Nanobody mutations at a helical face of a Pontibacter DUF4296 protein

The surface this nanobody covers is built from helices of a DUF4296 domain-containing protein from Pontibacter. It mixes aromatic and aliphatic side chains with charged ones. The structures and binding effects described here are all predictions, and none of these binders has been made or tested.

Target sequence: MVPQEKMVRILADVHTAEAIIETSVIYPDTSLMVFNREQEEILKKHGVSKEDFRTSYRYYLDNLREMDKLYEIIVDTLSVRESKAQAAGSSEQQ

Starting nanobody: QVQLVESGGGLVQPGRSLRLSCAASGYISFLNEMAWYRQAPGKQRELVASIFLFDITKYADSVKGRFTISRDNGKNTVYLQMNSLKPEDTAVYYCNVRSYDYWGQGTQVTVSS

Co-folded model of the target and the binder:
Amino acid sequence: MVPQEKMVRILADVHTAEAIIETSVIYPDTSLMVFNREQEEILKKHGVSKEDFRTSYRYYLDNLREMDKLYEIIVDTLSVRESKAQAAGSSEQQ
Amino acid sequence: QVQLVESGGGLVQPGRSLRLSCAASGYISFLNEMAWYRQAPGKQRELVASIFLFDITKYADSVKGRFTISRDNGKNTVYLQMNSLKPEDTAVYYCNVRSYDYWGQGTQVTVSS
């Protein structure tokens, strides 16, 4: 089992990559190929094998209460990332 | 938005096979569940098979070992291979993206002698 903390980081990275790709000017078929590559790079970044991720994610799919708890943390993580990105983008001289 | 088009249904004899296709237009996140549902006349729509991130799959007990869900991410297409069809499999089959309330028009599968 991949630790919950890593599952949160991996899935937050996947959602972030999805959001970036969706805002890009790319044809849908190209976007899916880019996203597939990003998913593999995200697992590599966190040192998690594809098989280990699949086993852990299957557990959450079979235990939806635990999936809900996981996604509460993921949503909080993504909210923090979005706030930091907005602050960096709006660093103004007021 | 996303549009889903099902195809591959038909009338077949028991024990035969069919392969359903669901083509999607637009971008669909691989974090969203893609699934096949079916609805027989007078019954509630029921989940048949789901495919998730990294091609993780789930099946209804009634179809395990007979049906296989798969995805071609390069073509934004989900398939349902249905083997050993039974009269009880007769229904309209729909594909769906769970995170969105998008449904196709459905494809009729009829299994009859």
């Amino acid at each position: 089992m991949v630790p919950q903390e890593k599952m949160v980081r991996i899935l937050a990275d996947v959602h972030t990559a999805e959001a970036i790709i969706e805002t890009s000017v790319i044809y849908p078929d190209t976007s899916l190929m880019v996203f597939n590559r990003e998913q593999e790079e995200i697992l590599k970044k966190h040192g998690v094998s594809k098989e280990d991720f699949r086993t852990s994610y299957r557990y959450y799919l079979d235990n939806l209460r635990e999936m809900d708890k996981l996604y509460e943390i993921i949503v909080d993580t993504l909210s923090v990332r979005e706030s930091k990105a907005q602050a960096a983008g709006s660093s103004e001289q007021q | 938005q996303v549009q889903l088009v099902e195809s591959g249904g038909g009338l077949v004899q028991p024990g035969r096979s069919l392969r359903l296709s669901c083509a999607a237009s637009g971008y669909i996140s691989f974090l969203n569940e893609m699934a096949w549902y079916r609805q027989a006349p007078g019954k509630q729509r029921e989940l048949v098979a789901s495919i998730f991130l990294f091609d993780i799959t789930k099946y209804a007990d009634s179809v395990k070992g007979r049906f296989t869900i798969s995805r071609d991410n390069g073509k934004n297409t989900v398939y349902l291979q249905m083997n050993s069809l039974k009269p009880e499999d007769t229904a309209v089959y729909y594909c769906n993206v769970r995170s969105y309330d998008y449904w196709g028009q459905g494809t009729q599968v009829t299994v009859s002698s």

Residues are numbered sequentially along each chain, without an antibody numbering scheme. At the start, the binder's CDR1 loop lies against target His15, Glu18 and Phe35, and its CDR2 loop against the stretch from target Phe53 to Asp62. Every mutation is in the binder, and each mutant is compared with the baseline, the best design up to that point.

Mutant 1. Leu53→Ile with Ile56→Val: a better binder, by prediction. In CDR2, Ile53 keeps leucine's contact with target Tyr57 and adds Phe53, while Val56 still meets target Arg54 and Tyr57 and adds Arg58. These branched side chains may fit the helix more snugly, though neither can be credited alone. Both enter the baseline.

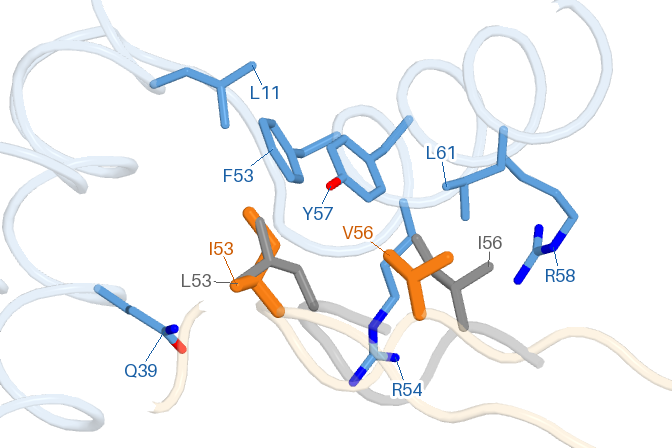
Leu53→Ile and Ile56→Val near target Phe53, Arg54, Tyr57 and Arg58, with old side chains gray, new ones orange and target residues blue. Each close-up shows one of several predicted models, with close polar atoms joined by dashes; the text counts only contacts that most of the models share.

Mutant 2. Predicted binding under Phe30→Val is preserved. The CDR1 phenylalanine rests on target Leu32 and Phe35, whereas valine makes no lasting contact. New contacts from binder Tyr27 to target Ser31 and from binder Asn76 to target Asp29 may compensate. The baseline stands.

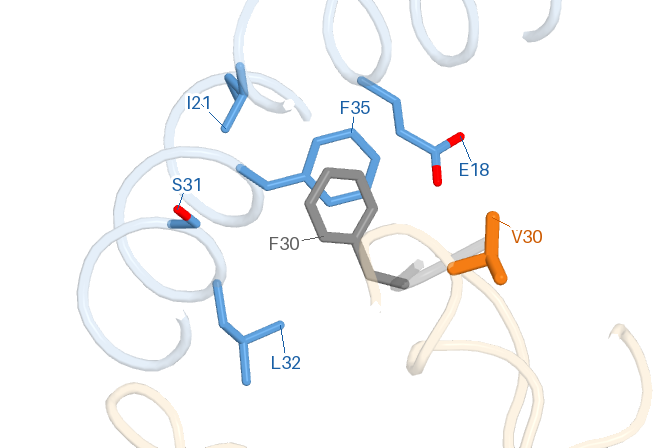
Phe30→Val beside target Leu32 and Phe35.

Mutant 3. For the Phe52→Asp variant, computed affinity falls steeply. The CDR2 ring lies against target Tyr57 and Leu61, and with aspartate there is no reliable model of the complex. A small charged group is probably a poor partner for this hydrophobic patch.

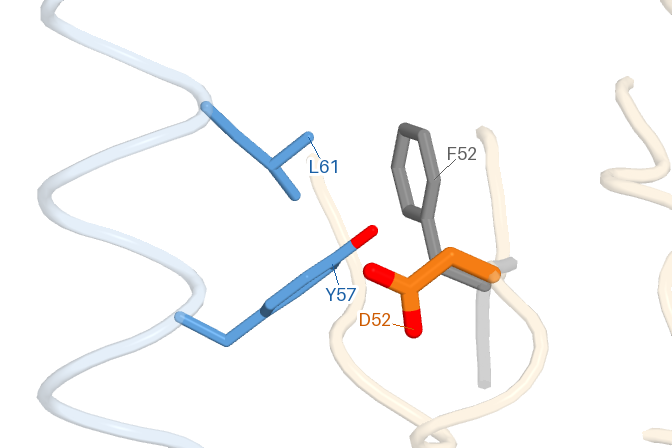
Phe52→Asp laid onto the earlier pose, beside target Tyr57 and Leu61.

Mutant 4. Phe54→Gly: a much worse binder in the prediction, with no dependable pose. The ring at this CDR2 position sits among target Val14, Gln39, Leu43 and Phe53, and its backbone hydrogen-bonds to target Arg54. Glycine presumably leaves that pocket empty and loosens the loop.

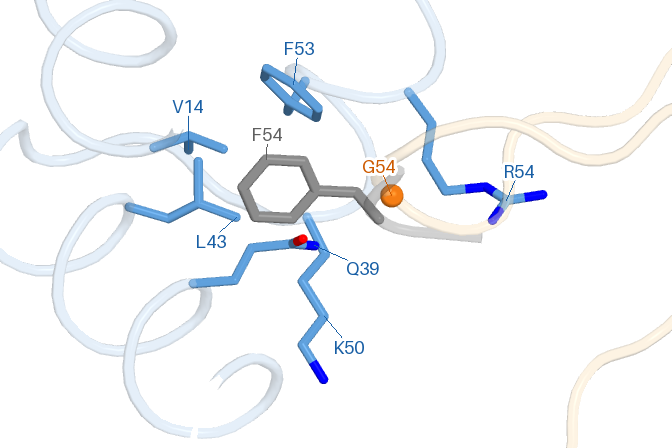
Phe54→Gly among target Val14, Gln39, Leu43 and Phe53.

Mutant 5. Modelled binding under Ser29→Asp with Thr57→Asn is essentially unchanged. In CDR1, serine's hydrogen bond to target Glu18 gives way to a negative charge near target Glu18 and Glu22, apparently at little net cost. In CDR2, asparagine keeps threonine's backbone hydrogen bond to target Arg58. Neither mutation is kept.

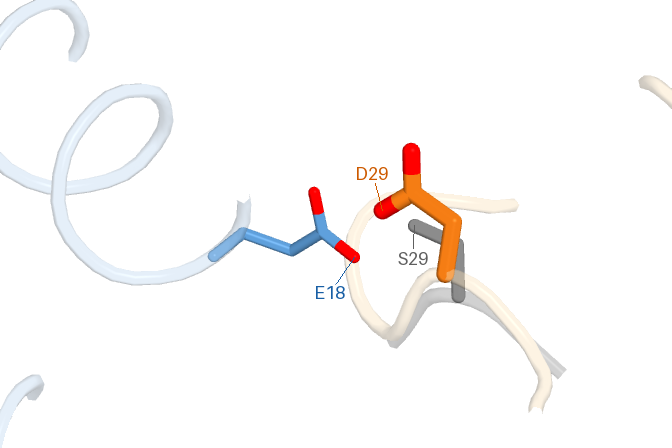
Ser29→Asp beside target Glu18.

Mutant 6. For the Asp55→Phe variant, expected affinity drops sharply, and the binder cannot be placed with confidence. The CDR2 aspartate only grazes target Lys50 and Arg54, so direct contacts explain little. It may suit these positive surroundings or help shape the loop.

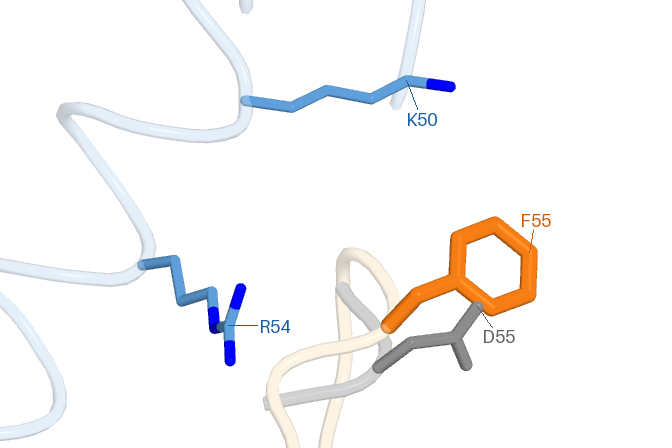
Asp55→Phe near target Lys50 and Arg54.

Mutant 7. Val56→Asp: a worse binder, as modelled. Aspartate forms a salt bridge with target Arg54 but gives up valine's packing on target Tyr57 and Arg58. The binder shifts, and its Phe54 loses target Val14. The new ion pair seems not to repay the lost fit.

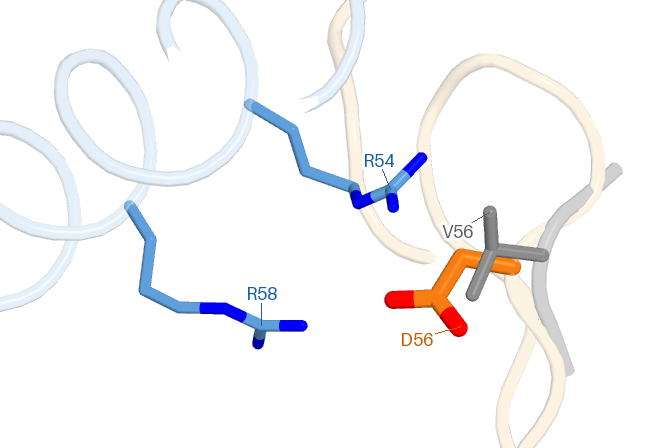
Val56→Asp near target Arg54 and Arg58, with the old binder laid onto the new pose.

Mutant 8. Predicted binding under Asp55→Ile with Lys58→Arg is severely impaired, leaving no credible pose. In the baseline, Lys58 of CDR2 touches target Leu61 and pairs with target Asp62. Arginine keeps that charge, so suspicion falls on a second hydrophobic replacement of Asp55, although the two effects cannot be separated.

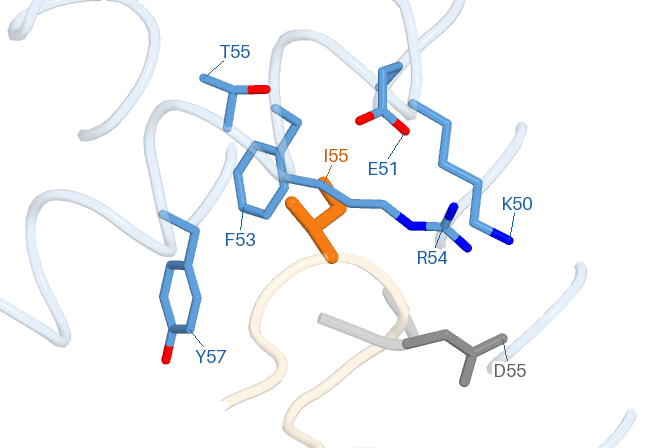
Asp55→Ile laid onto the earlier pose, near target Lys50 and Arg54.

Mutant 9. For the Ser29→Leu variant, computed affinity stays level. Leucine trades the hydrogen bond to target Glu18 for packing against target Glu18 and Glu22, and binder Tyr27 also loses its bond to Glu18. Position 29 appears tolerant, and the baseline keeps serine.

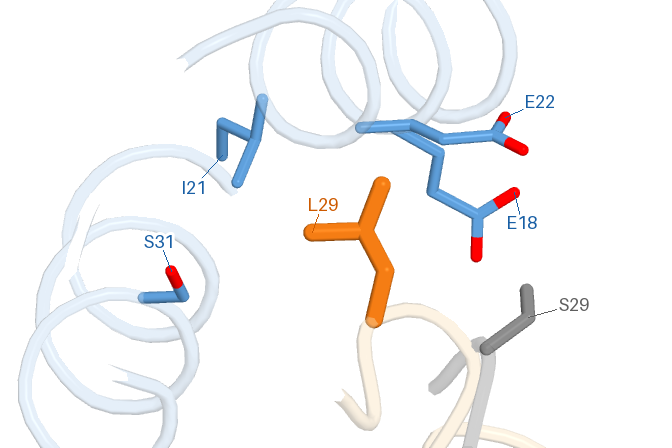
Ser29→Leu beside target Glu18 and Glu22.

Mutant 10. Phe52→Tyr: a better predicted binder. Tyrosine lies on target Tyr57 and Leu61 just as phenylalanine does, so the contacts do not account for the gain. Its hydroxyl may suit a partly exposed site while the ring maintains the packing. Tyr52 joins the baseline.

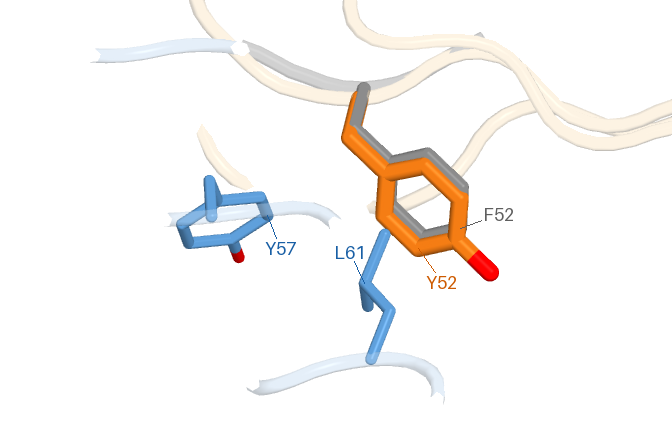
Phe52→Tyr against target Tyr57 and Leu61.

Mutant 11. Modelled binding under Ser29→Phe, Ile53→Val, Phe54→Trp and Val56→Trp is greatly impaired, and no trustworthy pose emerges. Two tryptophans now replace residues that fit against target Phe53 and Tyr57. Crowding is plausible, but no single mutation among the four can be blamed.

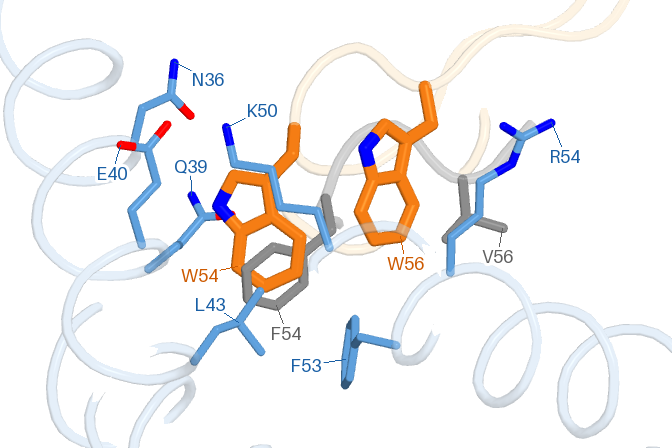
Phe54→Trp and Val56→Trp near target Gln39, Leu43, Phe53 and Arg54.

Mutant 12. For the variant with Phe54→His and Val56→Leu, expected affinity falls a long way. Leucine keeps valine's partners. Histidine stays in the pocket and reaches target Lys50 and Arg54, but loses target Val14, and binder Asp55 loses a salt bridge to Lys50. A smaller, more polar ring may fill the pocket poorly, though leucine could contribute.

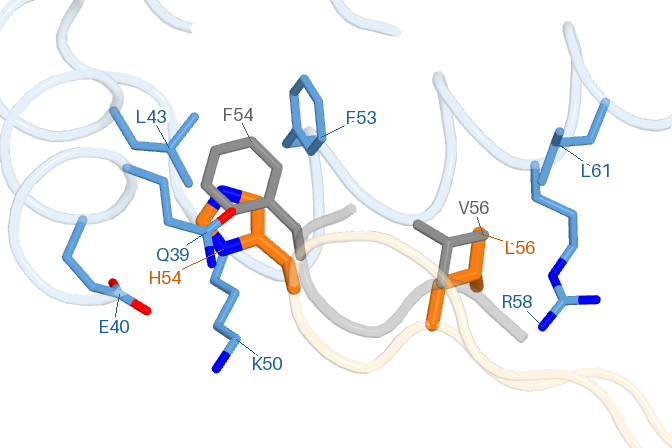
Phe54→His and Val56→Leu near target Gln39, Leu43, Phe53 and Arg58.

Mutant 13. Tyr52→Leu: a worse binder, by computation. Leucine still touches target Leu61 but no longer Tyr57, and the salt bridge from binder Lys58 to target Asp62 disappears. Hydrophobicity alone seems insufficient here, and a flat ring is probably needed to span both residues.

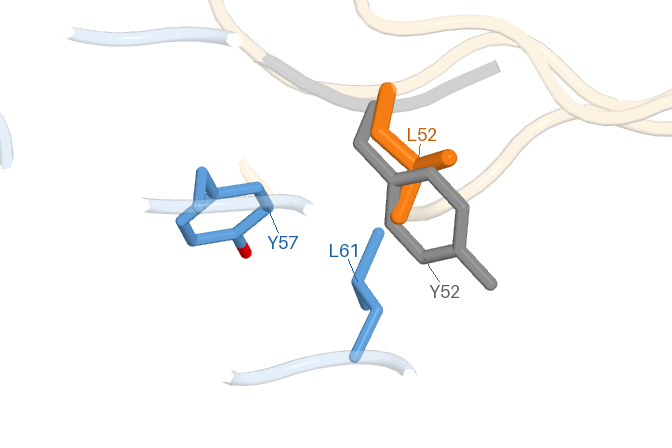
Tyr52→Leu beside target Tyr57 and Leu61.

Mutant 14. Predicted binding under Tyr27→Arg with Phe54→Glu is badly impaired, and the pose becomes uncertain. In the baseline, Tyr27 of CDR1 hydrogen-bonds to target Glu18 and rests on Glu22. Arginine might suit those acids, whereas glutamate brings charge into a largely hydrophobic pocket, making it the likelier cause, though unproven.

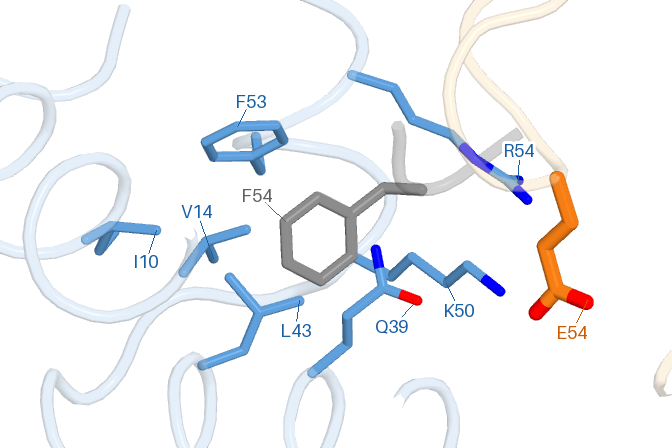
Phe54→Glu laid onto the earlier pose, among target Val14, Leu43 and Phe53.

Mutant 15. For the Phe54→Tyr variant, modelled affinity rises. The ring keeps its contacts with target Val14, Gln39, Leu43 and Phe53, and gains a hydrogen bond to the backbone of Gln39. That bond probably drives the gain, which comes even though binder Asp55 loses its salt bridge to target Lys50. Tyr54 is carried forward.

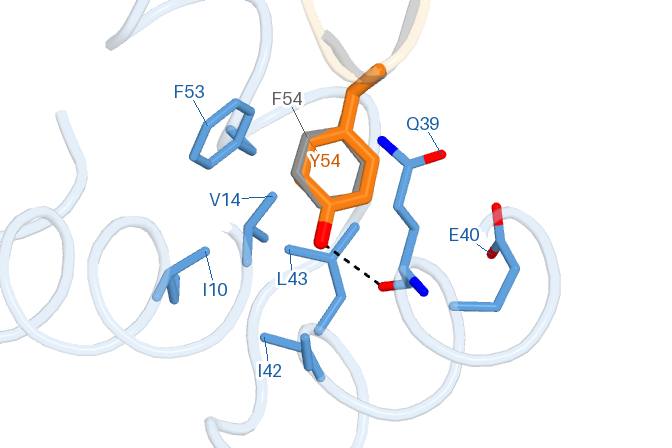
Phe54→Tyr among target Val14, Gln39, Leu43 and Phe53.

Mutant 16. Ser29→Asp, now alone: no real change in predicted binding. Serine hardly meets target Glu18 in this baseline. Aspartate puts a like charge near it, and binder Tyr27 loses its hydrogen bond there, yet solvent exposure may soften the penalty. Serine stays.

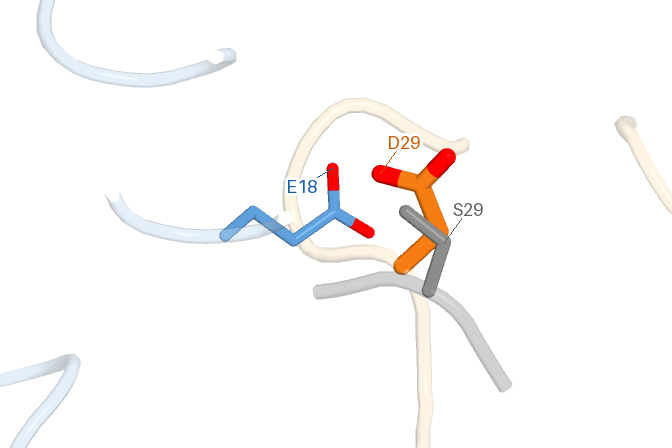
Ser29→Asp next to target Glu18.

Mutant 17. Computed binding under Phe30→Val, Leu31→Phe, Asn32→Tyr and Tyr100→Lys is improved. Val30 gives up most of phenylalanine's packing but keeps target Phe35 and makes a backbone hydrogen bond to target Glu18. Phe31 covers target Val14 and His15, where leucine met His15 and Glu18. Binder Tyr27 gains packing on target Glu18 and Leu32, and binder Ser29 bonds to Glu18 again. Positions 32 (CDR1) and 100 (CDR3) make no stable contact before or after. CDR1 seems better seated, but the credit cannot be divided, and all four enter the baseline.

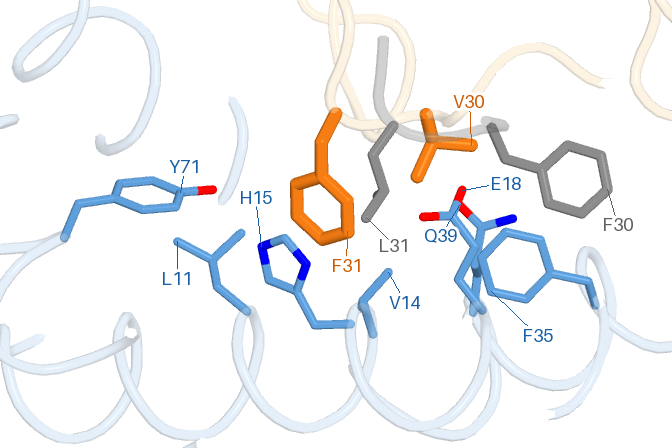
Phe30→Val and Leu31→Phe near target Val14, His15, Glu18 and Phe35.

Mutant 18. For the Val56→Lys variant, predicted affinity falls heavily. Lysine leaves valine's site on target Arg54, Tyr57 and Arg58 to touch target Leu61 and pair with Asp62. The pose moves, separating binder Tyr52 from target Tyr57 and binder Ile53 from target Val14. As with aspartate, a salt bridge appears to come at the expense of packing.

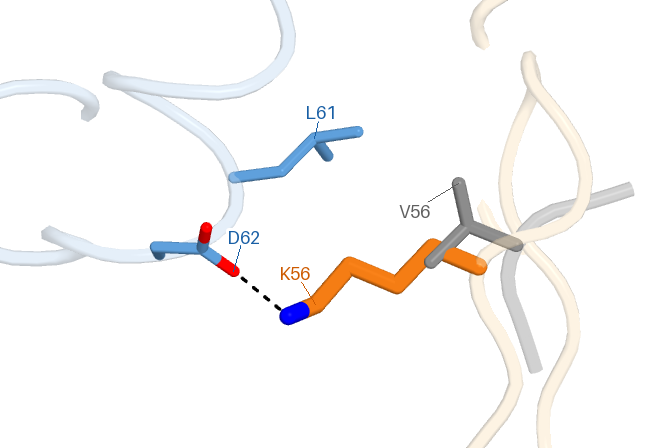
Val56→Lys near target Leu61 and Asp62, with the old binder laid onto the new pose.

The best design overall is mutant 17, which also carries the mutations of mutants 1, 10 and 15. It is predicted to bind far better than the starting nanobody, with a confidently modelled interface.

Final nanobody: QVQLVESGGGLVQPGRSLRLSCAASGYISVFYEMAWYRQAPGKQRELVASIYIYDVTKYADSVKGRFTISRDNGKNTVYLQMNSLKPEDTAVYYCNVRSKDYWGQGTQVTVSS

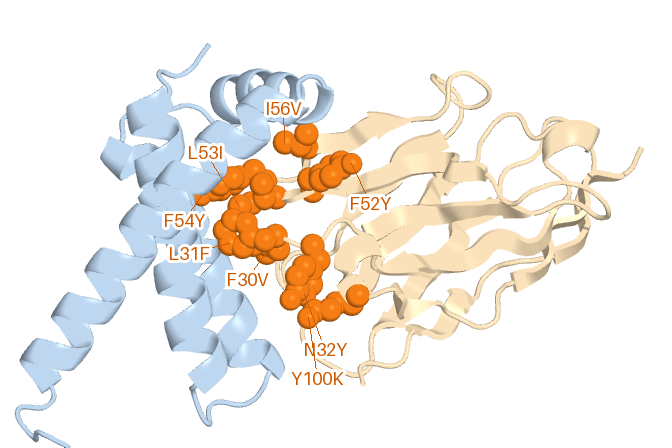
The final complex, with the target pale blue, the binder pale orange and side chains that differ from the start as orange spheres.

What the predictions favor on this target is an interface carried by CDR2. Binder position 54 does best with tyrosine, filling the pocket of target Val14, Leu43 and Phe53 and bonding to the Gln39 backbone. Position 52 needs an aromatic ring across target Tyr57 and Leu61, again preferably tyrosine. Compact branched residues, Ile53 and Val56, complete the packing. Binder Asp55 is worth keeping, as is Lys58 opposite target Asp62.

In CDR1, the favored arrangement has binder Tyr27, Ser29 and the Val30 backbone hydrogen-bonding to target Glu18, with Phe31 over target Val14 and His15, although positions 29 and 30 tolerate change. The predictions argue against losing the ring at 52 or 54, placing a hydrophobic residue at 55, or putting either charge at 56, even when it makes a salt bridge.